# Side-chain swaps in a nanobody against a bacterial anti-sigma factor antagonist

The starting design is a 122-residue nanobody that sits against a largely helical face of a bacterial anti-sigma factor antagonist. Every structure and binding outcome described here is computed, not measured.

Target sequence: MIRIEHRTLGDVHILDIEGRITIGEGTLHFREAVHRVIQQGGRNVLLNLAGVTHMDSSGIGELVSAYTAVGNRGGRLKLLHVPPRVREVLTITKLATVFEAFDDEAAAVESFR

Starting nanobody: QVQLQESGGGLVQAGGSLRLSCAVSGSNFETIFMDWYRQAPGKQRELVASLLLGIDPNYADSVKGRFTITRDNAKNTVYLQMNSLKPEDTAVYYCHAIVRSRVNPKKIYQYWGQGTQVTVSS

A model of the two together, with the target as the first chain:
Amino acid sequence: MIRIEHRTLGDVHILDIEGRITIGEGTLHFREAVHRVIQQGGRNVLLNLAGVTHMDSSGIGELVSAYTAVGNRGGRLKLLHVPPRVREVLTITKLATVFEAFDDEAAAVESFR
Amino acid sequence: QVQLQESGGGLVQAGGSLRLSCAVSGSNFETIFMDWYRQAPGKQRELVASLLLGIDPNYADSVKGRFTITRDNAKNTVYLQMNSLKPEDTAVYYCHAIVRSRVNPKKIYQYWGQGTQVTVSS
């Protein structure tokens, strides 16, 4: 089960994600949420992963897809509160250096300026 | 500059087996992971199997126990072994890869193969 709340601080679109970003419903709902932000013209996207309990390989693939989709529009996608297990997977796959990640929301929002 | 070539599709009777292959060609890239998707007529494309380096494979519930994804790193090729095939497995199967540029390691690209038809008759 996955829940995603969309909020905005200035021109930064924040997705608060809770639950599982896993093959099936989880990755589908995640993809839809990012697509919706892009359709609204959002270019500064912050993914709050504090509530993410599980992410499988398909979830990582969708994260990369979101990153490239936002980047193709001239935007930036950044991470907030990356759980230790997700950080481990990003390190193993050599993707940790691709994403800019923060542990403080205010700092993350400021980084888009 | 990166190309994905699927092979191994075809017509098979229910209960039979097929092995799909997807070879990644090109230069100056590192393949991060490779997946298989499928699209049945009138349906959306769905993820079937995903293989990430250092992580166990993941499968859609509908194929668990019947399909196996493997990778040959030396050949830059991923395989999908499909056993106990059912008519519901009939679809075009697509290889999907995420690659990283060796020239600029922060650049990540996604590529899709052209698809290979799998048809399972009853």
């Amino acid at each position: 089960m996955i829940r995603i709340e969309h909020r905005t601080l200035g021109d930064v679109h924040i997705l608060d994600i809770e639950g599982r970003i896993t093959i099936g419903e989880g990755t589908l709902h995640f993809r839809e949420a990012v697509h919706r932000v892009i359709q609204q013209g959002g270019r500064n996207v912050l993914l709050n992963l504090a509530g993410v309990t599980h992410m499988d390989s398909s979830g990582i693939g969708e994260l990369v897809s979101a990153y490239t989709a936002v980047g193709n529009r001239g935007g930036r996608l950044k991470l907030l509160h990356v759980p230790p297990r997700v950080r481990e997977v990003l390190t193993i796959t050599k993707l940790a250096t691709v994403f800019e990640a923060f542990d403080d929301e205010a700092a993350a929002v400021e980084s888009f300026r | 500059q990166v190309q994905l070539q699927e092979s191994g599709g075809g017509l098979v009777q229910a209960g039979g087996s097929l092995r799909l292959s997807c070879a990644v060609s090109g230069s100056n890239f590192e393949t991060i992971f490779m997946d298989w998707y499928r699209q049945a007529p009138g349906k959306q494309r769905e993820l079937v199997a995903s293989l990430l380096l250092g992580i166990d494979p993941n499968y859609a519930d509908s194929v668990k126990g019947r399909f196996t994804i493997t990778r040959d790193n030396a050949k830059n090729t991923v395989y999908l072994q499909m056993n106990s095939l059912k008519p519901e497995d009939t679809a075009v199967y697509y290889c999907h890869a995420i690659v990283r540029s060796r020239v600029n390691p922060k650049k990540i690209y996604q590529y899709w193969g052209q698809g290979t038809q799998v048809t399972v008759s009853s």

Numbering runs sequentially along each chain and follows no antibody scheme. In CDR1, Glu30 forms a salt bridge with target Lys94, Ile32 rests on target Leu95, and Phe33 covers target Ile60 and Gly61. Framework Leu47 meets target Ile23 and Ser58. In CDR2, Ser50 and Asn58 hydrogen-bond to target Ser57 and Asp56, respectively, while Leu52 lies against target Ser57, Ile60 and Thr93.

In CDR3, Ile98 contacts target Gly61 and Val64, and Ile108 contacts target Val64, Leu95 and Val98. Binder Arg100 lies along target Lys94 and hydrogen-bonds to its backbone, and binder Gln110 hydrogen-bonds to target Ser65 and Thr68. Each candidate is built from and compared with the parent sequence, meaning the best design up to that point.

(1) Following N28L and D56E, predicted affinity for the target increases over the starting design. Binder position 28 makes no lasting contact as either residue. Binder Glu56, a methylene longer than the aspartate it replaces, just reaches target Ser57, and binder Asn58 gains contact with target Ile23. A small adjustment of CDR2 may contribute, but neither swap can be credited separately. Both are carried forward.

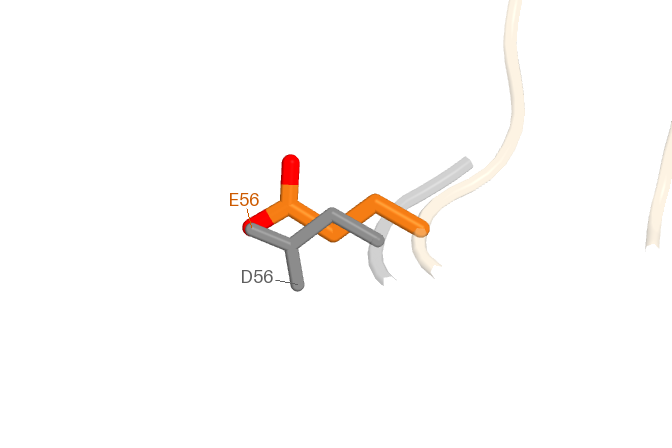
The D56E site, with no target residue near enough to draw; close-ups show old side chains in gray, new ones in orange and target residues in blue. Dashes in these pictures mark polar contacts in a single prediction; the text goes by what most predictions agree on, which may be fewer bonds.

(2) F33I is predicted to leave the binder about as potent at binding the target as the parent sequence. The Phe33 ring lies on target Ser57 and Gly61, whereas the branched isoleucine meets target Ile60. Binder Glu30 regains its salt bridge to target Lys94, but binder Tyr37 loses a hydrogen bond to target Glu62, and binder Asn58 leaves target Ile23. These changes may offset one another, and the swap is not adopted.

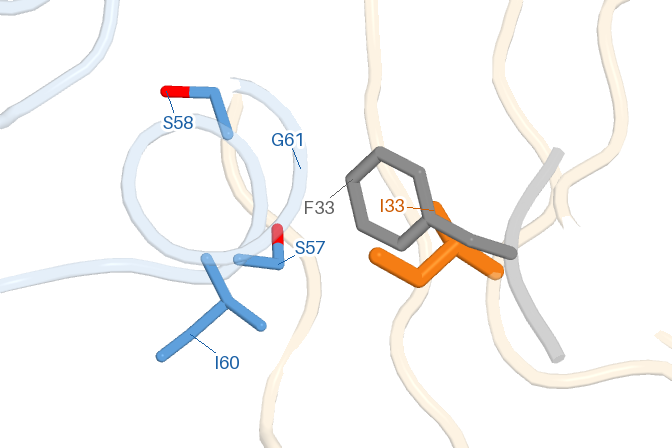
F33I beside target Ser57, Ser58, Ile60 and Gly61.

(3) If E30D, R100F and Q110F are engineered into the binder, the target is expected to find it a far looser partner. In the parent sequence, Glu30 has no stable contact, Arg100 bonds to the backbone of target Lys94, and Gln110 bonds to target Ser65 and Thr68. The candidate cannot be placed reliably on the target, so its contacts are unknown and the loss cannot be assigned to one swap. The set is discarded.

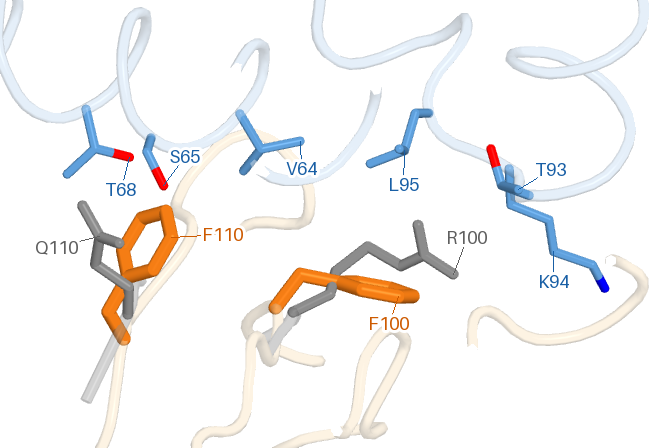
Q110F and R100F with target Val64, Ser65, Thr68, Thr93, Lys94 and Leu95.

(4) For the variant carrying F33V, L52H and N58S, computed binding shows a loss relative to the parent sequence. Binder Val33 only grazes target Ser57, and binder His52 keeps target Thr93 but gives up Ser57 and Ile60. Serine at binder position 58 loses the asparagine's contacts with target Ile23 and Asp56, and hydrogen bonds from binder Tyr37 and Ser50 also disappear. Together, the smaller or more polar side chains probably cover this surface less well. None is kept.

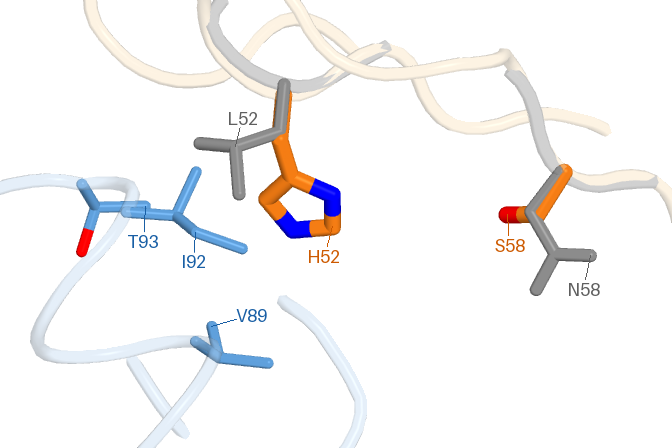
L52H and N58S, with the old binder laid onto the new pose, and target Val89, Ile92 and Thr93.

(5) With R100F alone, predicted affinity decreases sharply. Phenylalanine cannot supply the side-chain hydrogen bond that binder Arg100 makes to the backbone of target Lys94, and no dependable bound arrangement emerges. This swap could by itself account for the result of candidate 3, which leaves the effects of E30D and Q110F unresolved. The parent sequence stands.

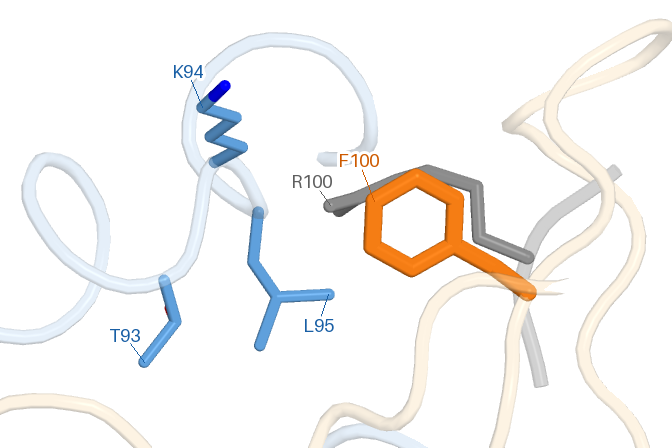
R100F near target Thr93, Lys94 and Leu95.

(6) L52K, as modelled, makes the binder less potent at binding the target. Binder Leu52 spans target Ser57, Ile60 and Thr93, whereas lysine retains only Ser57. Elsewhere, binder Asn58 parts from target Ile23, and target Thr68 loses its packing with binder Ile108 and its hydrogen bond with binder Gln110. A flexible, charged side chain appears ill suited to this partly nonpolar site, so leucine stays.

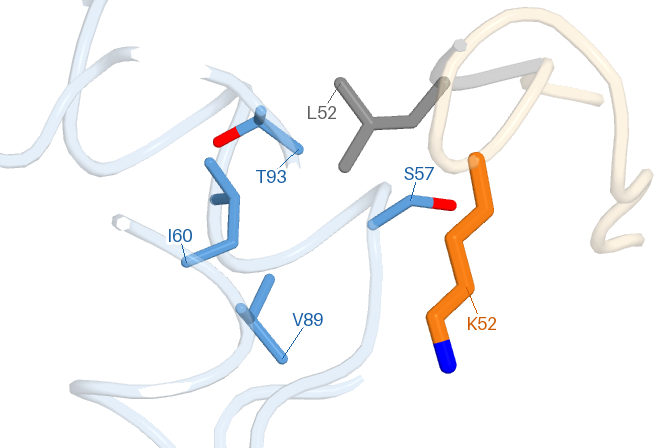
L52K among target Ser57, Ile60, Val89 and Thr93.

(7) With T31I, F33I and G54D built in, the target is predicted to find the binder a tighter partner. Binder positions 31 and 54 have no persistent contact before or after, and position 33 again trades target Ser57 and Gly61 for Ile60. Binder Asn58 gains a hydrogen bond to target Ser57 and leaves Ile23, while binder Leu52 and Tyr37 lose target Ile60 and Glu62, respectively. Because F33I alone is neutral, the gain presumably involves the other swaps, though the contacts do not show how. All three enter the parent sequence.

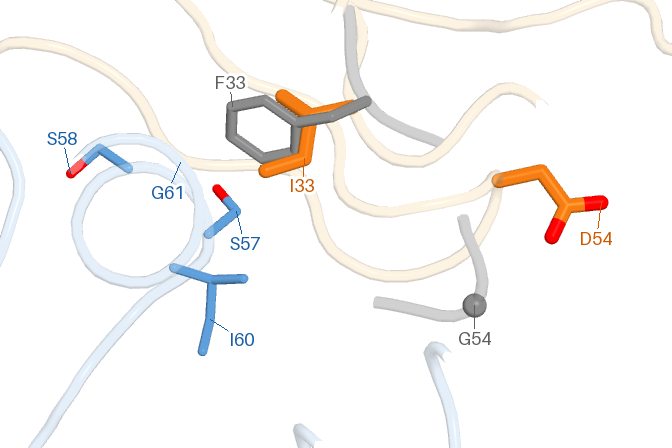
F33I and G54D with target Ser57, Ser58, Ile60 and Gly61.

(8) Modelled binding of the R100F and Q110G variant falls below that of the new parent sequence. Binder Phe100 keeps the arginine's contact with target Lys94 and adds Val98. Glycine at binder position 110, having no side chain, forfeits the hydrogen bonds to target Ser65 and Thr68. Either swap may contribute to the loss, and neither is retained.

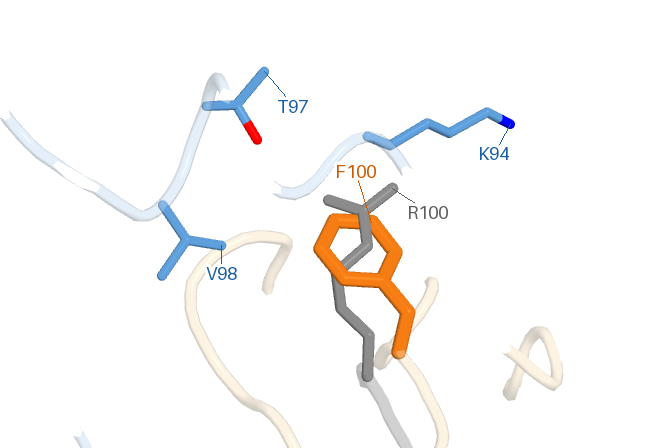
R100F beside target Lys94, Thr97 and Val98.

(9) Following I108V, predicted affinity is roughly maintained. The shorter valine still meets target Val64 and Val98 but no longer reaches Leu95. This hydrophobic patch seems to tolerate a slightly smaller branched side chain. With no clear gain, the parent sequence keeps Ile108.

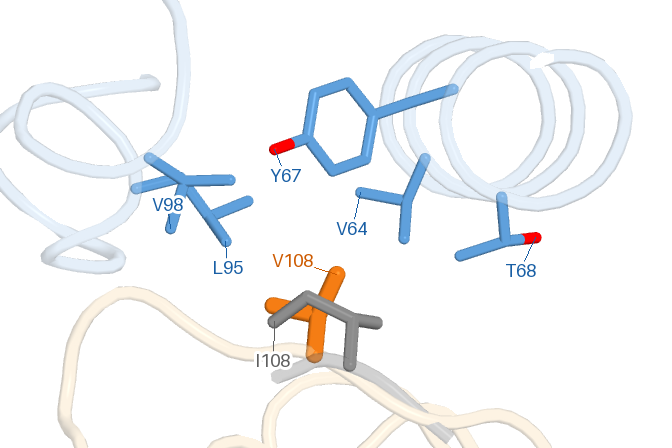
I108V among target Val64, Tyr67, Thr68, Leu95 and Val98.

(10) R100F, made alone in the current parent sequence, is expected to render it less potent at binding the target. Binder Arg100 here simply rests against target Lys94, while the phenyl ring contacts target Lys94, Leu95 and Val98. The broader hydrophobic contact does not translate into a benefit, and the contacts leave the loss unexplained. Arginine remains.

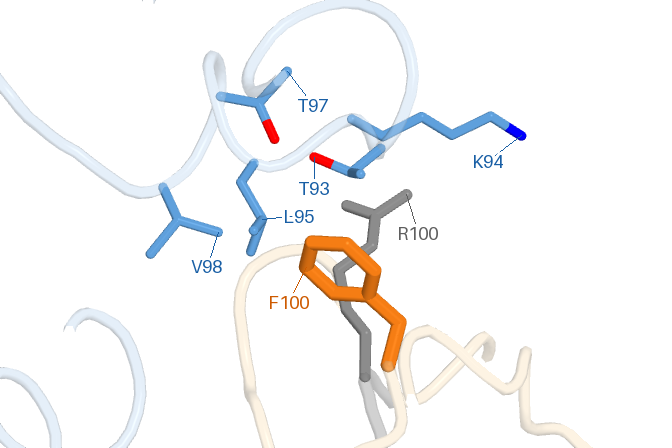
R100F with target Thr93, Lys94, Leu95, Thr97 and Val98.

(11) Introducing I98V and R100W gives the target a much looser predicted partner. Binder Val98 keeps target Val64 but loses Gly61, and binder Trp100 finds no stable contact to replace the arginine's with target Lys94. The bulky indole may fit poorly, in line with the phenylalanine results, although its effect cannot be separated from that of I98V. Both swaps are dropped.

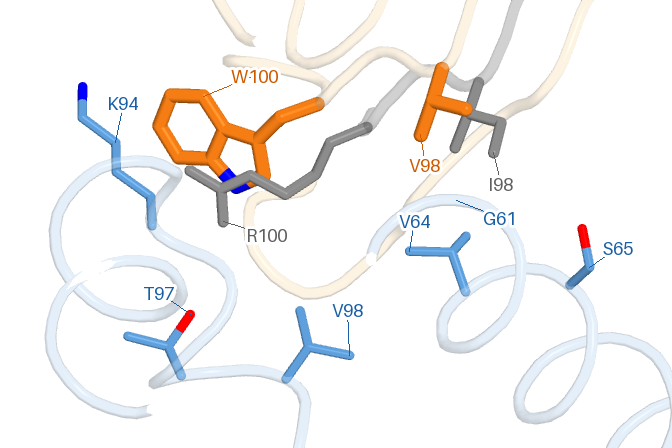
I98V and R100W with target Gly61, Val64, Ser65, Lys94, Thr97 and Val98.

(12) For the Y59W variant, the computed result is a loss of binding relative to the parent sequence. Either aromatic residue only brushes target Ile23. The visible change is in neighboring binder Asn58, which moves its hydrogen bond from target Ser57 to target Asp56 and settles against Ile23. The cost may therefore be indirect, arising from a shift in CDR2. The binder keeps Tyr59.

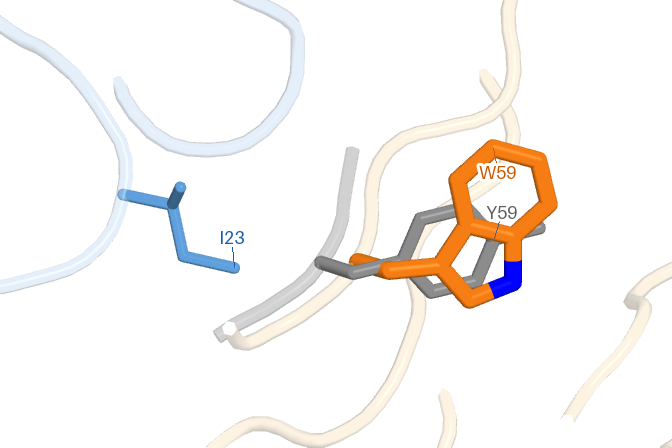
Y59W next to target Ile23.

(13) After Q110F alone, predicted affinity for the target increases. Binder Gln110 hydrogen-bonds to target Ser65 and Thr68, whereas phenylalanine lies across both and extends to target Val64, which binder Ile98 releases. This stretch of helix apparently suits a broad nonpolar ring despite its hydroxyl groups. The swap is carried forward, and its presence in candidate 3 shows how a damaging combination can conceal a useful change.

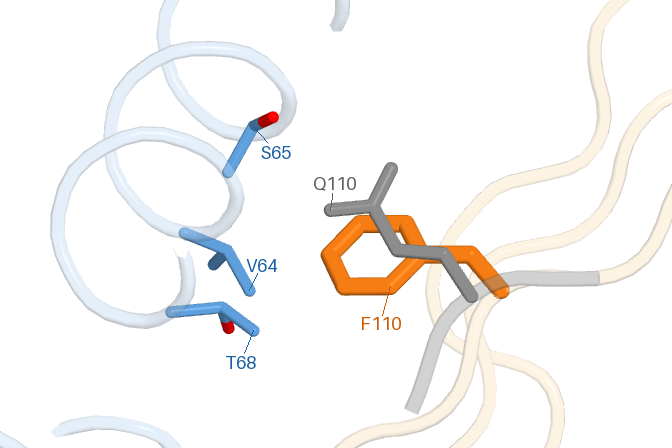
Q110F against target Val64, Ser65 and Thr68.

(14) L53N with N58V is predicted to make the binder less potent at binding the target. Binder Asn53 loses the leucine's contact with target Thr93, and binder Ile32 also leaves that residue. Binder Val58 touches target Ile23 and Asp56 but cannot form the asparagine's side-chain hydrogen bond to Ser57. New backbone-mediated bonds, from binder Ser50 to target Ser57 and from binder Arg100 to target Lys94, seem not to compensate. The parent sequence is unchanged.

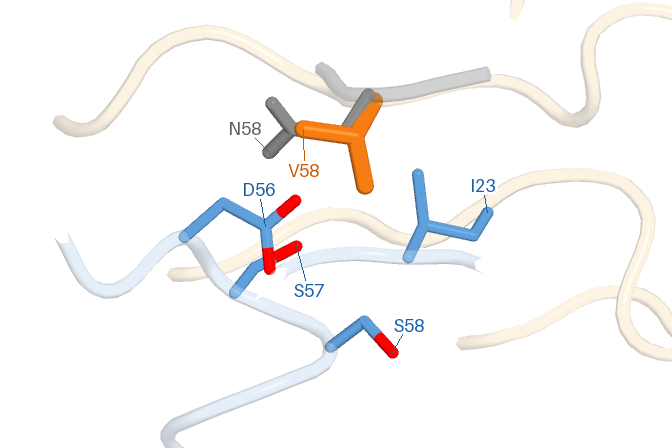
N58V with target Ile23, Asp56, Ser57 and Ser58.

(15) If R100F is placed in the parent sequence that now carries Phe110, the target is expected to find it a looser partner. The swap removes a positive charge lying close to target Lys94 and adds contact with target Leu95 and Val98. Both changes look favorable, so the contacts do not account for the result. Arginine may help through its flexibility or its effect on CDR3 shape, and it is retained.

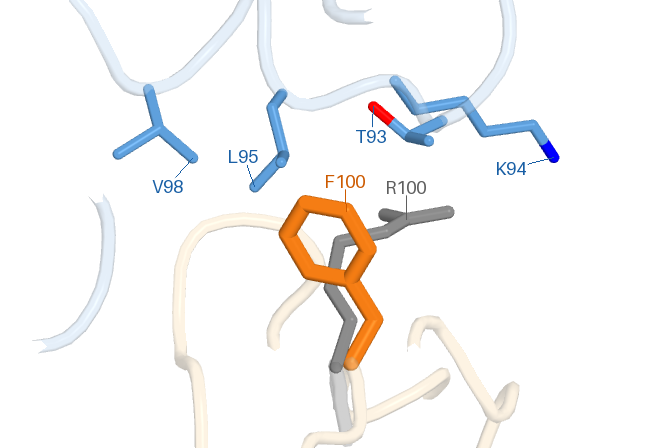
R100F alongside target Thr93, Lys94, Leu95 and Val98.

(16) Computed binding of the Y59R variant shows a large loss. Arginine, like tyrosine, only skims target Ile23. As with Y59W, binder Asn58 switches its hydrogen bond from target Ser57 to target Asp56 and meets Ile23, while binder Arg100 gains a bond to the backbone of target Lys94. The recurring shift suggests that binder Tyr59 helps position CDR2, though it does not explain the size of this loss. The swap is rejected.

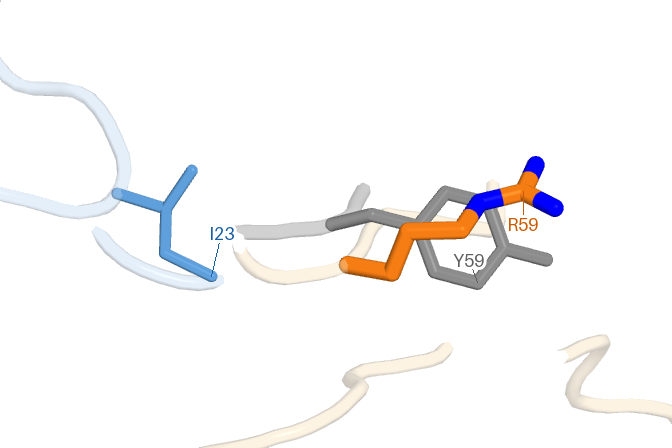
Y59R next to target Ile23.

(17) Following L52T and N58D, predicted affinity decreases steeply. Binder Thr52 keeps contact with target Thr93 and replaces the leucine's packing on target Ser57 with hydrogen bonding. Binder Asp58 still bonds to target Ser57, through that residue's backbone, but brings a negative charge beside target Asp56. Repulsion and reduced nonpolar bulk are both plausible causes. Binder Arg100 adopts a seemingly better arrangement with target Lys94 without rescuing the candidate, and neither swap is kept.

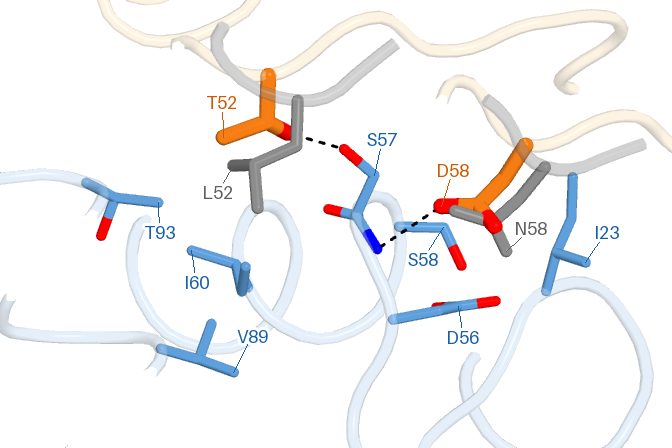
N58D and L52T with target Ile23, Asp56, Ser57, Ser58, Ile60, Val89 and Thr93.

(18) R102L with V103R is modelled as leaving the binder about equally potent at binding the target. Neither CDR3 position engages the target steadily before or after, so moving the positive charge along by one residue probably matters little to the interface. The parent sequence stays as it is.

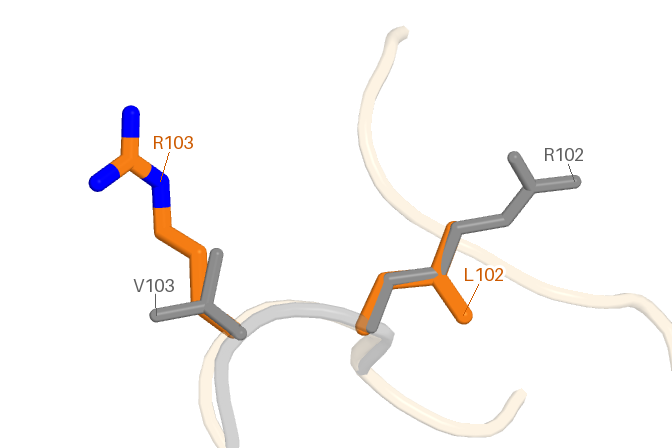
R102L and V103R, with no target residue near enough to draw.

(19) If P57A is engineered into the binder, the target is predicted to find it a tighter partner. Neither proline nor alanine at this CDR2 position holds a contact with the target, so direct interactions do not explain the gain. Removing the proline ring may let the backbone place binder Glu56 and Asn58 more favorably. The swap is adopted.

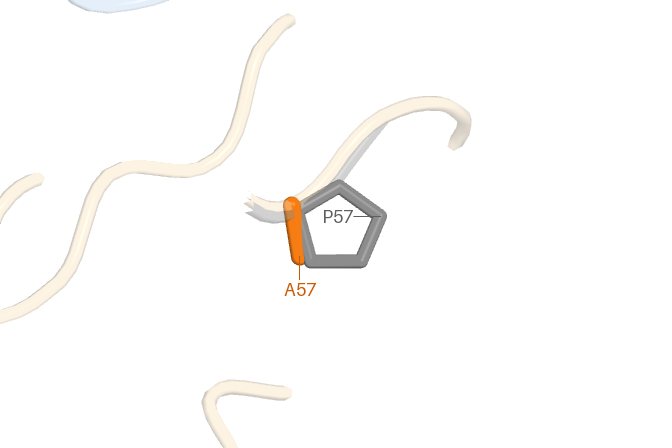
P57A, with no target residue near enough to draw.

Candidate 19 is the best design overall. It carries N28L, T31I, F33I, G54D, D56E, P57A and Q110F, has a confidently modelled interface, and is predicted to bind far better than the starting design.

Final sequence: QVQLQESGGGLVQAGGSLRLSCAVSGSLFEIIIMDWYRQAPGKQRELVASLLLDIEANYADSVKGRFTITRDNAKNTVYLQMNSLKPEDTAVYYCHAIVRSRVNPKKIYFYWGQGTQVTVSS

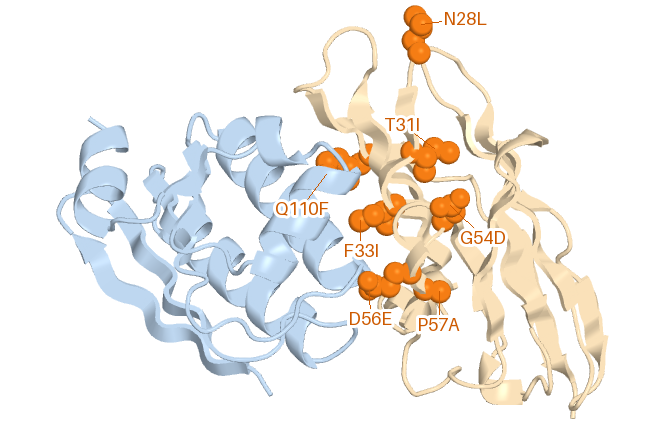
The whole final complex, with the target in pale blue, the binder in pale orange and side chains that differ from the start as orange spheres.

The predictions favor a binder that covers the target's helices with nonpolar side chains. The clearest case is an aromatic ring at binder position 110, lying over target Val64, Ser65 and Thr68. Beside it, binder position 108 accepts isoleucine or valine against target Val64 and Val98. Binder Leu52 on target Ser57 and Thr93 is preferred to lysine, and combinations containing histidine or threonine there also fare worse. Binder Ile32, Ile33, Leu53 and Ile98 complete the cover over target Ile60, Gly61, Ile92, Thr93 and Leu95, with phenylalanine and isoleucine comparable at position 33 when compared directly.

Around target Asp56 and Ser57, the favored chemistry is hydrogen bonding, supplied by binder Ser50, Glu56 and a neutral Asn58, with alanine preferred to proline at binder position 57 and tyrosine kept at 59. At target Lys94, the best design has a salt bridge from binder Glu30 and keeps binder Arg100 despite the like charge. The predictions argue against aromatic residues at binder position 100, lysine at 52, and tryptophan or arginine at 59. On the weaker evidence of combined swaps, they also discourage replacing binder Asn58, particularly with an acid facing target Asp56.